# Antibody Fv design against a Legeriomycetaceae ferroxidase

The target was a ferroxidase from Legeriomycetaceae, possibly a single domain of it: MGVLNINLGPNKVYVLNQQPPNRQIWLSSPISGPKRFEYDSETKLWISTKNEGSLIQMLNKELTDILHVKIEIPE

The starting Fv, with heavy and light chains each numbered sequentially, was: VH: EVQLLESGGGLVQPGGSLRLSCAASGFTVSDYWMNWVRQAPGKGLEWVSSIEQGDGDTYYADSLKGRFTISRDNSKNTLYLQMNSLRAEDTAVYYCARLDGFALDIWGQGTLVTVSS VL: QSVLTQPPSASGTPGQRVTISCTGTSSNIIGNGVMSWYQQLPGTAPKLLIYGNSMRPSGVPNRFSGSKSGTSASLAISGLRSEDFADYYCGTLNSDMTETVFGGGTRLEIK

Here is the predicted structure of the unmutated complex.
Amino acid sequence: MGVLNINLGPNKVYVLNQQPPNRQIWLSSPISGPKRFEYDSETKLWISTKNEGSLIQMLNKELTDILHVKIEIPE
Amino acid sequence: EVQLLESGGGLVQPGGSLRLSCAASGFTVSDYWMNWVRQAPGKGLEWVSSIEQGDGDTYYADSLKGRFTISRDNSKNTLYLQMNSLRAEDTAVYYCARLDGFALDIWGQGTLVTVSS
Amino acid sequence: QSVLTQPPSASGTPGQRVTISCTGTSSNIIGNGVMSWYQQLPGTAPKLLIYGNSMRPSGVPNRFSGSKSGTSASLAISGLRSEDFADYYCGTLNSDMTETVFGGGTRLEIK
């Protein structure tokens, strides 16, 4: 448990992994590669450790591109 | 047709140097974390080094103590491992491998480095 | 001294099911990890069999399966065939995502 695999076809598999000791979520994106997110208590969002935006923002952008329909996962 | 092909291995004396190359085809090397993994004769797999996608931050096994340097040349789509101050225990087949899905999904066939007097 | 411990060998007969274990020396490395498994046929490079604890890459037969429970991960191979004679390694990323940690490997013999 703690791993979510999102299979959208060959070479389009996302792997999400909770990392409780680090207080992080890890995402392996077939588009943008591995990312780490930390919870920001002020915005209440999971924010990239490289300040590339939120987990949900990244997923919405990338899934919209892959699926060719607008994807809006609520934050 | 995603492939990795290592080259540059050979016989070298202790204290010597070698540079290994890993030519990538079918994907852009800077889009992925790339790795070197070695295997001494009759032994298991041992991670050596990795280079981060994009920014190119580098990481090394503690046992190397600064003797090896991973790098890449994006214009040639090629990963490198510069190995200095080689020791007998560095004798191994060296593989390059691509990270995807938190796993090493594509491996080269390896290049043998033998460190012997 | 591997952080991931595997039995050094396993065996089975054609058609049987065999399970190869991978246990962390720390209780958290497997519990919080995303496990992978690799097959290395004699004289060849390793090949990814399992990622994401249980996902098979394209081309890997469904008789190979991966699972994780608590501090232990397992590779199961059903319908054993002579071509399954190989070394099998478990793997996971360290807590910084910078290093792949491998188990010591398991030599599977087919009788």
């Amino acid at each position: 448990m703690g791993v979510l695999n999102i299979n959208l076809g060959p070479n389009k598999v996302y792997v999400l992994n909770q990392q409780p000791p680090n207080r992080q979520i890890w995402l392996s994106s077939p588009i943008s590669g591995p990312k780490r997110f930390e919870y920001d208590s002020e915005t209440k969002l999971w924010i990239s450790t490289k300040n590339e935006g939120s987990l949900i923002q990244m997923l919405n952008k990338e899934l919209t591109d892959i699926l060719h329909v607008k994807i809006e996962i609520p934050e | 047709e995603v492939q990795l092909l290592e080259s540059g291995g050979g016989l070298v004396q202790p204290g010597g140097s070698l540079r290994l190359s890993c030519a990538a085809s079918g994907f852009t090397v800077s889009d992925y974390w790339m790795n070197w993994v070695r295997q001494a004769p009759g032994k298991g797999l041992e991670w050596v080094s990795s280079i981060e996608q994009g920014d190119g931050d580098t990481y090394y096994a503690d046992s190397l103590k600064g003797r090896f340097t991973i790098s890449r040349d994006n214009s040639k789509n090629t990963l490198y491992l510069q190995m200095n101050s080689l020791r007998a225990e560095d004798t191994a087949v060296y593989y390059c491998a691509r990270l995807d899905g938190f796993a090493l999904d594509i491996w080269g066939q390896g290049t043998l480095v033998t460190v012997s007097s | 001294q591997s952080v991931l411990t595997q039995p050094p060998s396993a065996s089975g007969t054609p058609g049987q099911r065999v399970t190869i274990s991978c246990t962390g020396t720390s209780s958290n490395i497997i519990g919080n990890g995303v496990m992978s498994w690799y097959q290395q046929l004699p004289g060849t490079a390793p090949k990814l069999l399992i990622y994401g604890n249980s996902m098979r890459p394209s081309g890997v037969p469904n008789r190979f399966s991966g699972s994780k429970s608590g501090t232990s991960a397992s590779l199961a191979i059903s319908g054993l065939r002579s071509e399954d004679f190989a070394d099998y390694y478990c793997g996971t990323l360290n807590s910084d995502m910078t290093e792949t940690v491998f188990g010591g490997g398991t030599r599977l013999e087919i009788k």

All structures and binding effects described here were predicted by computation, and none was measured.

1. Light S95L, in CDR-L3, was predicted to be neutral relative to the starting design. Serine and leucine both hydrogen-bonded to target N22 through the backbone, which probably made the side chain unimportant. The starting design remained the current lead.

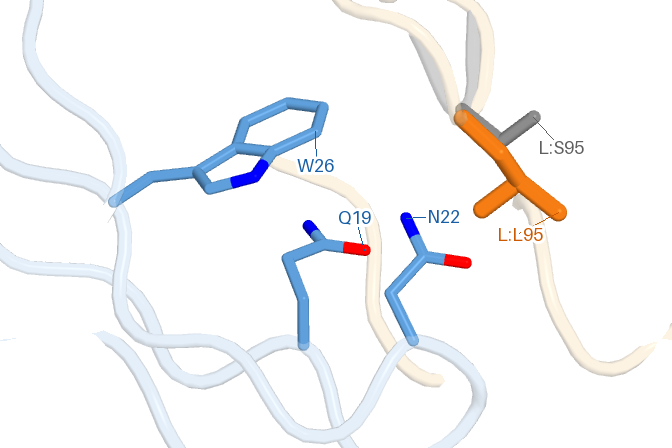
Light S95L is shown with target Q19, N22 and W26, the old side chain in gray, the new in orange and the target residues in blue. These views use one predicted model apiece and draw its polar contacts as dashes; a bond that most other predictions lack is treated as absent in the text.

2. Heavy W33I was expected to reduce affinity sharply. The CDR-H1 tryptophan had rested against target P34, whereas the isoleucine candidate could not be placed reliably on the target. Aromatic faces pair well with proline rings, and a smaller, branched side chain was presumably a poor substitute.

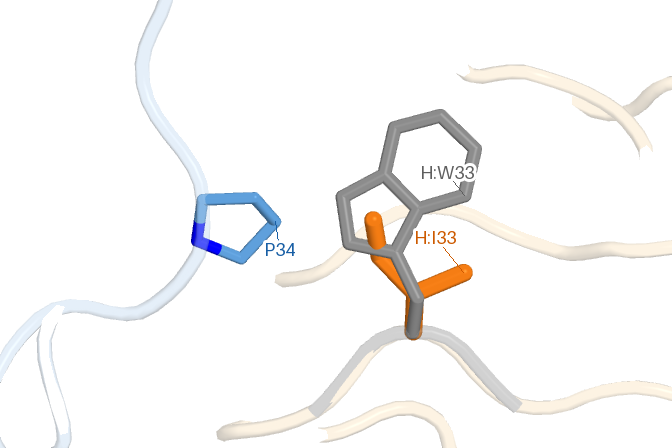
Heavy W33I is laid onto the earlier design's pose beside target P34.

3. Heavy D100Y + light S95L was predicted to boost binding. In CDR-H3, the aspartate had only grazed target S28, but the tyrosine packed against target N11, V13 and P30 and hydrogen-bonded to the backbone of K12 and V13. Light L95 kept the bond to target N22. Elsewhere, gains included a hydrogen bond from heavy Q53 to the target G33 backbone, while light Y51 and M55 lost some packing. Since light S95L alone had been neutral, the tyrosine probably supplied the benefit. Both replacements were carried forward.

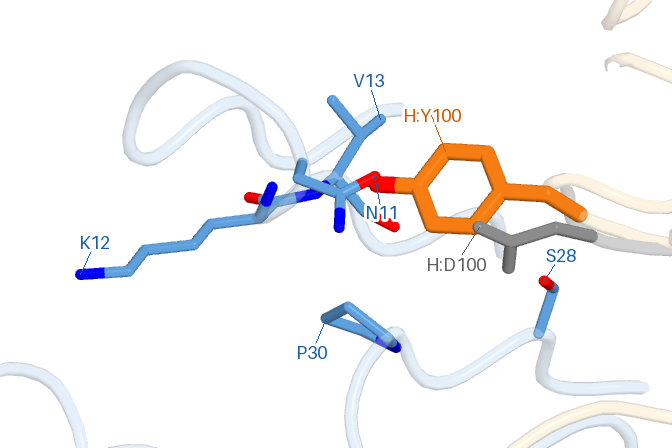
Heavy D100Y is shown with target N11, K12, V13, S28 and P30.

4. For heavy Y100F + heavy F102I, the predicted effect was strongly negative. Without its hydroxyl, heavy residue 100 lost its hydrogen bonds and merely brushed target N11 and P30. Heavy F102 had covered target V15, W26, L27, S28 and P34, but isoleucine scarcely reached S28, and the Fv shifted on the target. Either loss could have mattered, and their shares could not be separated.

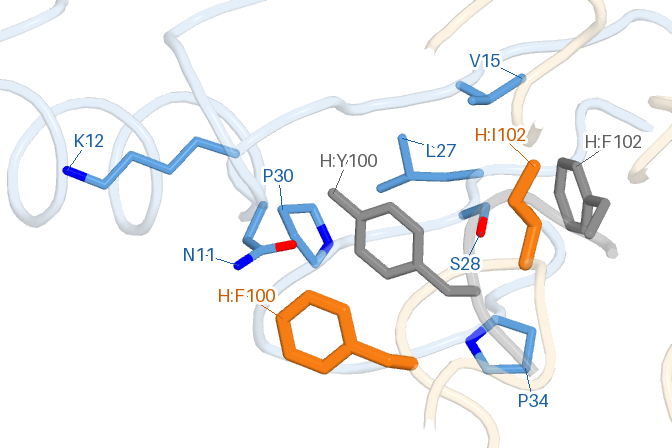
Heavy Y100F + heavy F102I is shown with target N11, K12, V15, L27, S28, P30 and P34.

5. Light G33E + light N53P was predicted to impair binding. The glycine had lightly touched target N17 and Q19, and the glutamate packed against V3 and N17, while light residue 53 stayed marginal to target V3. Despite other added contacts, heavy Y100 lost its packing against target V13, and light N32 its backbone bond to target N17. Those losses may have outweighed the gains, though neither replacement could be blamed alone.

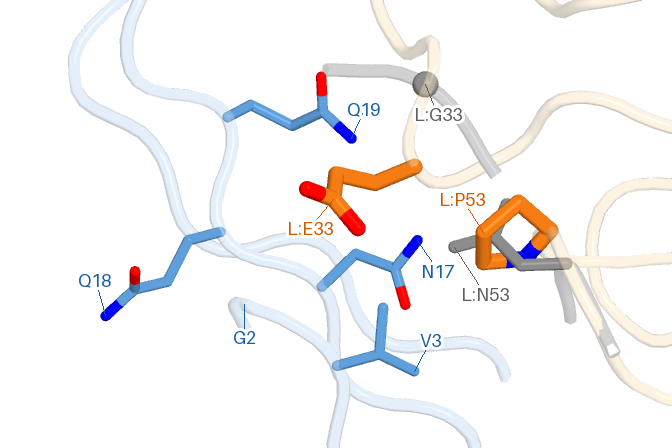
Light G33E + light N53P is shown with target G2, V3, N17, Q18 and Q19.

6. Light D96E was expected to enhance affinity and joined the current lead. The replacement lengthened a CDR-L3 side chain while preserving its negative charge. Both acids made only glancing contact with target R36, so the contacts did not explain the gain.

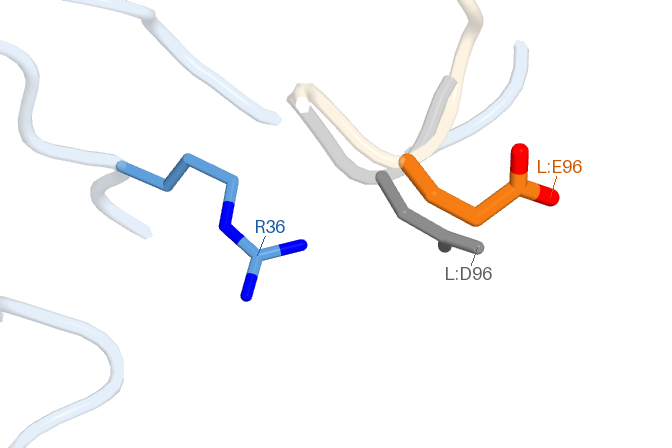
Light D96E is shown beside target R36.

7. Light G33S was predicted to leave binding essentially unchanged and was not kept. Like the glycine, serine skimmed target N17 and Q19, adding only a faint touch on V3. A small side chain apparently fitted here without contributing much.

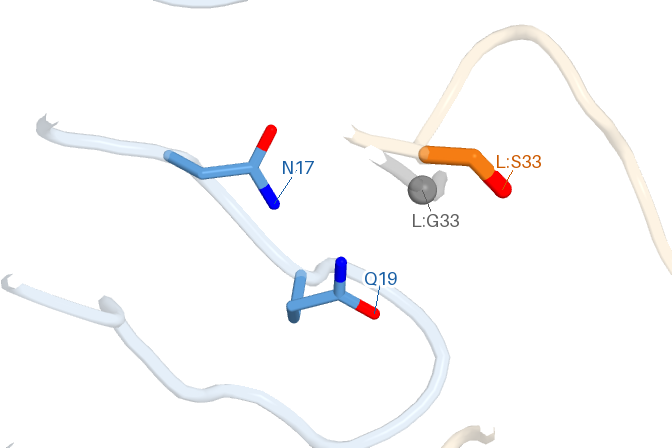
Light G33S is shown near target N17 and Q19.

8. Heavy F102E + light L95E was predicted to be severely deleterious. The phenylalanine had lain across target V15, W26, L27 and S28, and the leucine backbone had bonded to target N22, but the candidate had no dependable binding geometry. Burying a carboxylate against that largely hydrophobic strand surface was a plausible cause, although neither replacement was tested alone.

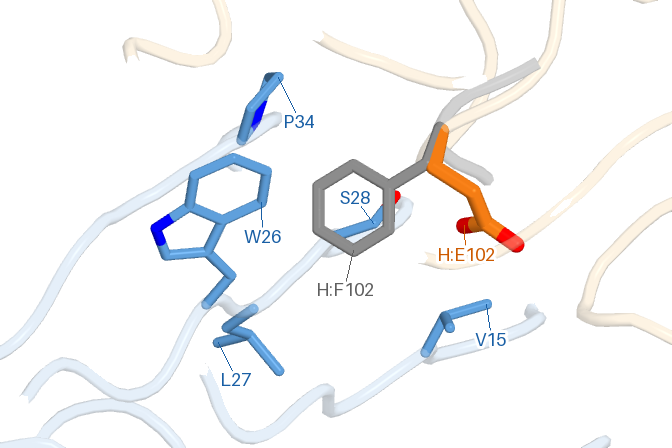
Heavy F102E is laid onto the earlier design's pose with target V15, W26, L27, S28 and P34.

9. Heavy W33Y was predicted to diminish binding greatly. Tyrosine still lay against target P34, but heavy Q53 lost its bond to the target G33 backbone. Together with the isoleucine result, this suggested that the site needed the broad indole of tryptophan, and that aromatic character alone was insufficient.

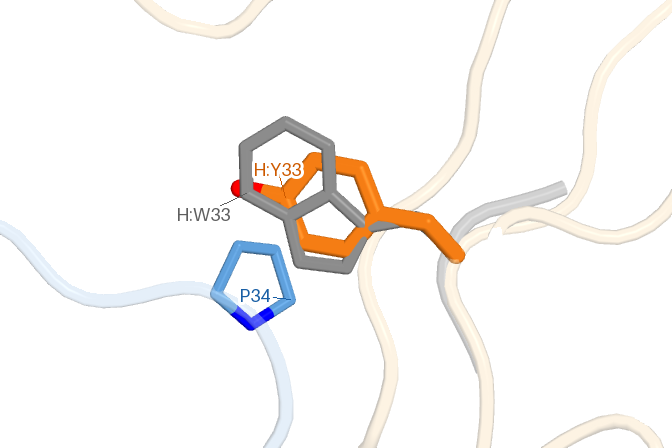
Heavy W33Y is shown beside target P34.

10. Heavy E52Q + light N28M had a large negative predicted effect. Neutralizing the CDR-H2 glutamate reduced its salt bridge with target K50 to a slight touch. The methionine met target P21 as the asparagine had, while light L95 lost its bond to target N22. The missing charge pair seemed the likeliest cause, but the paired replacements left that unproven.

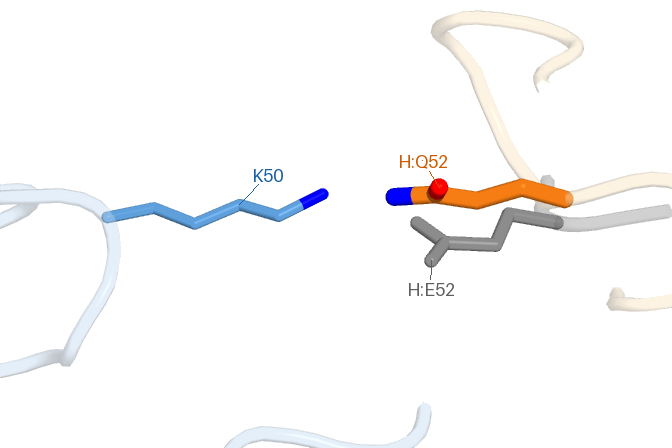
Heavy E52Q is shown beside target K50.

11. Light N32V was expected to reduce affinity. Valine preserved the CDR-L1 backbone bonds to target N17 and Q19 and the packing against P20 and P21, and it even added packing against Q19. These contacts gave no reason for the decline, though a beta-branched residue may have suited the loop less well.

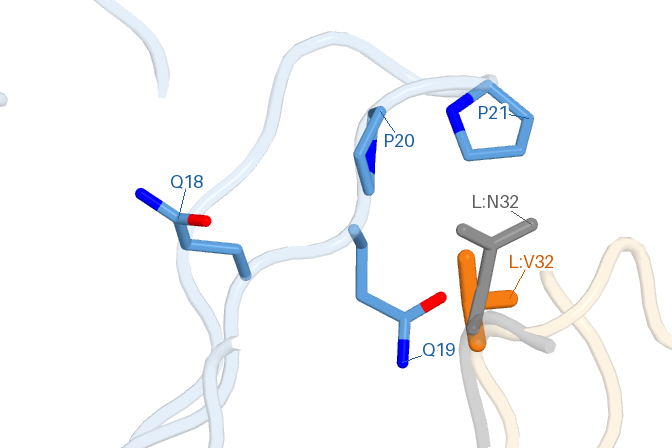
Light N32V is shown with target Q18, Q19, P20 and P21.

12. Light V34M was predicted to be deleterious. Valine had sat against target N17, and the longer methionine also reached V3. Meanwhile, the hydrogen bonds from light G52 to target N5 and from heavy Q53 to target G33 disappeared. The extra bulk may have eased neighbouring loops away from their partners.

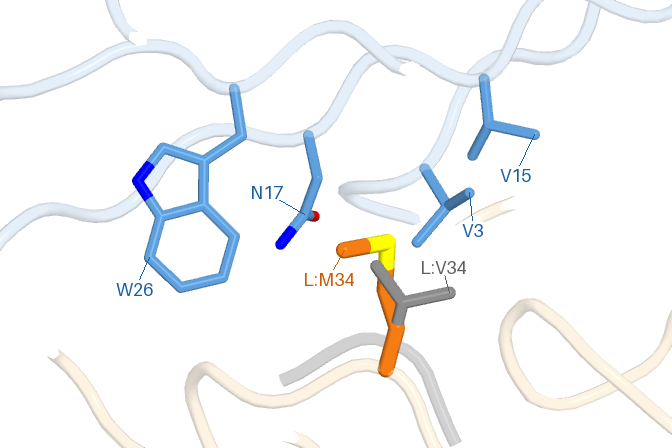
Light V34M is shown with target V3, V15, N17 and W26.

13. For light N28A, the predicted effect was neutral, and the current lead stood. The asparagine had leaned on target P21, whereas alanine made no lasting contact with the target. That piece of packing therefore appeared dispensable.

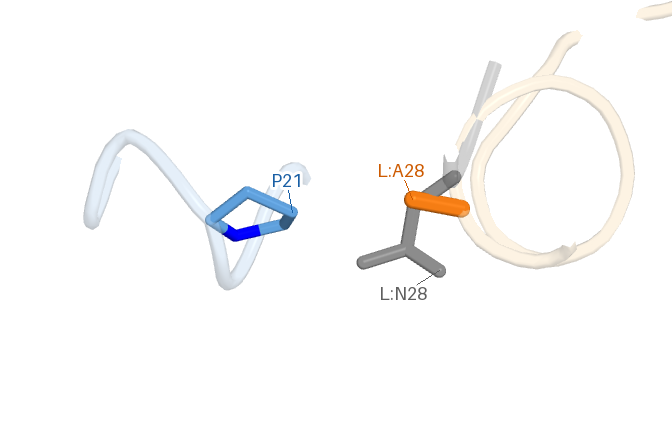
Light N28A is shown near target P21.

14. Heavy G101A was predicted to improve binding and was carried forward. The backbone hydrogen bond to target S28 persisted, and no new contact accounted for the gain. Alanine allows fewer backbone conformations than glycine, so it may have steadied CDR-H3 between heavy Y100 and F102.

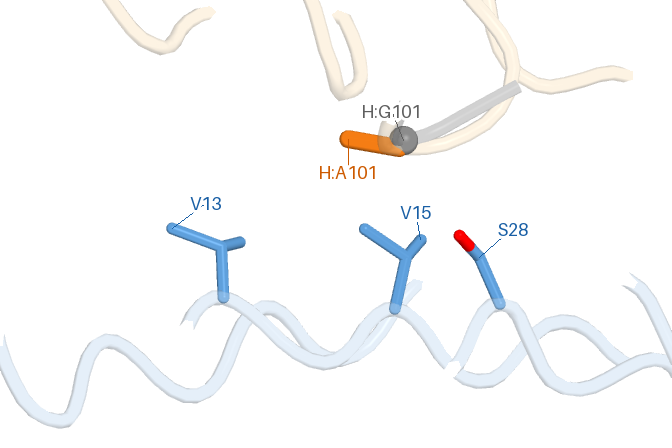
Heavy G101A is shown with target V13, V15 and S28.

15. Light V34L was predicted to diminish binding. In the current lead, valine packed against target V15 and N17; leucine kept N17 but traded V15 for V3. As with methionine, the backbone bond from light G52 to target N5 was lost, again suggesting too little room for a larger side chain.

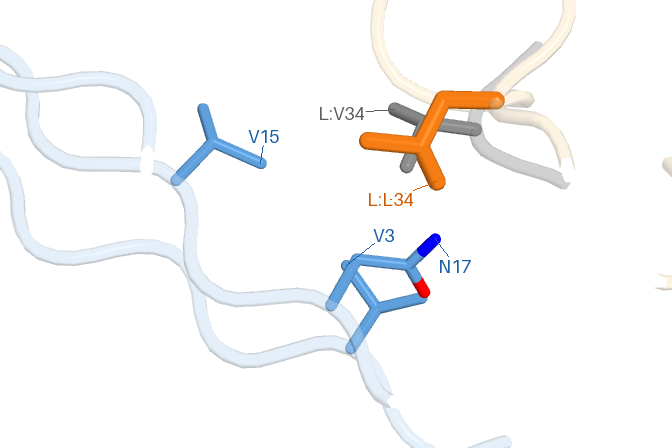
Light V34L is shown with target V3, V15 and N17.

16. With light N94Y, the predicted effect was negative. The asparagine had just brushed target W26, and tyrosine found no stable partner on the target. Nearby, light E96 gained a hydrogen bond to target Q24 and a salt bridge with R36, and light M97 reached target K35, but light L95 lost its bond to target N22. CDR-L3 seemed to have rearranged at a cost that the new contacts did not repay.

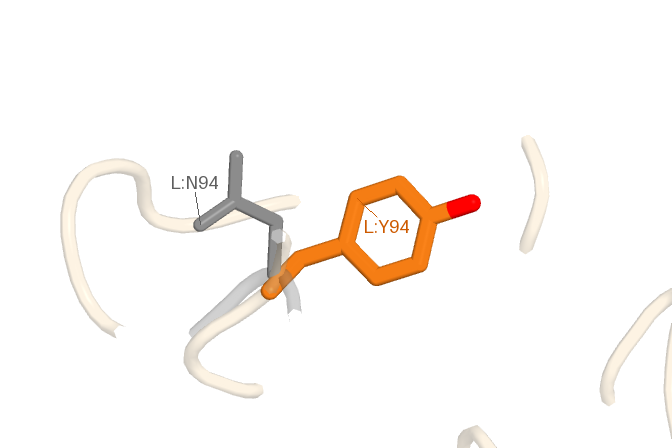
Light N94Y is shown with no target residue near enough to draw.

17. Light Y51F + light G52R was expected to reduce affinity drastically. The framework tyrosine had packed against target V13, and the CDR-L2 glycine had bonded through its backbone to target N5. No trustworthy placement emerged for the candidate, so its new contacts were unknown. Arginine may have crowded a close backbone approach, but a role for the lost tyrosine hydroxyl could not be excluded.

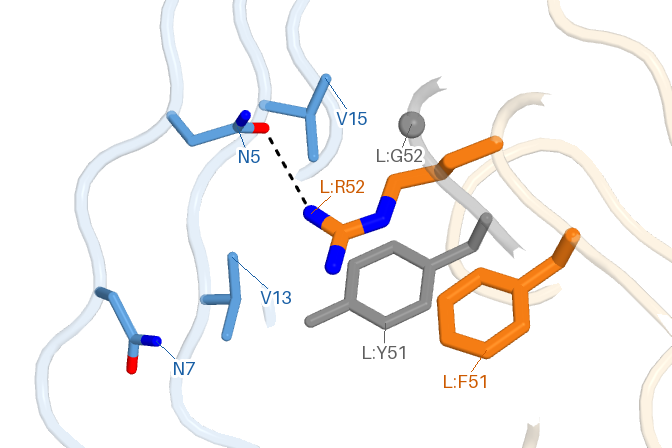
Light Y51F + light G52R is shown with target N5, N7, V13 and V15.

18. Light N32S was predicted to be neutral and was not adopted. Serine retained the backbone bonds to target N17 and Q19 and the packing against P21, while giving up P20. Set beside the valine result, this suggested that a polar residue without beta branching mattered more here than extensive packing.

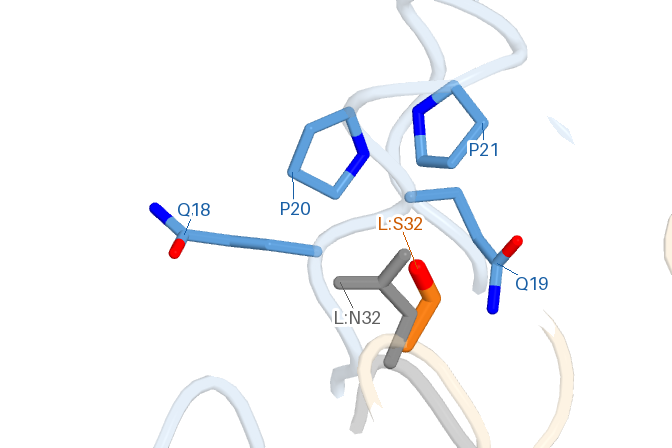
Light N32S is shown with target Q18, Q19, P20 and P21.

The best design overall was candidate 14, carrying heavy D100Y + heavy G101A + light S95L + light D96E, and it was predicted to bind far better than the start. Its sequence was: VH: EVQLLESGGGLVQPGGSLRLSCAASGFTVSDYWMNWVRQAPGKGLEWVSSIEQGDGDTYYADSLKGRFTISRDNSKNTLYLQMNSLRAEDTAVYYCARLYAFALDIWGQGTLVTVSS VL: QSVLTQPPSASGTPGQRVTISCTGTSSNIIGNGVMSWYQQLPGTAPKLLIYGNSMRPSGVPNRFSGSKSGTSASLAISGLRSEDFADYYCGTLNLEMTETVFGGGTRLEIK

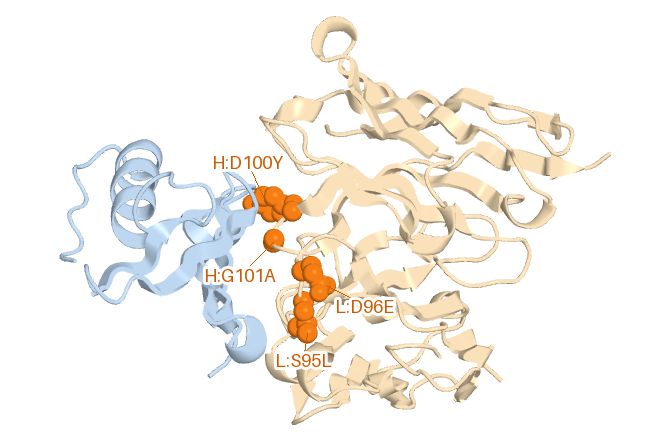
The whole final complex is shown with the target in pale blue, the binder in pale orange and the side chains that differ from the start as orange spheres.

Against this target, the predictions favored an aromatic CDR-H3 laid over the exposed strands. Heavy Y100 combined packing against target N11, V13 and P30 with hydrogen bonds to the target backbone, heavy F102 covered the patch around target V15 and W26, and alanine was preferred to glycine between them. They also favored tryptophan at heavy 33 against target P34 and, less certainly, an acid at heavy 52 opposite target K50.

In the light chain, the predictions favored compact residues and intact backbone hydrogen bonds: asparagine or serine at 32, valine at 34, and probably glycine at 52. Glutamate was preferred to aspartate at light 96, while light 28 tolerated alanine and light 95 took serine or leucine. The changes to avoid were shrinking heavy W33, enlarging light V34, and putting valine at light 32 or tyrosine at light 94. Removing the heavy Y100 hydroxyl, the heavy F102 ring or the heavy E52 charge also looked unfavorable, though only paired replacements tested these. Added contacts alone were a poor guide to predicted affinity, especially when an existing backbone hydrogen bond was lost in exchange.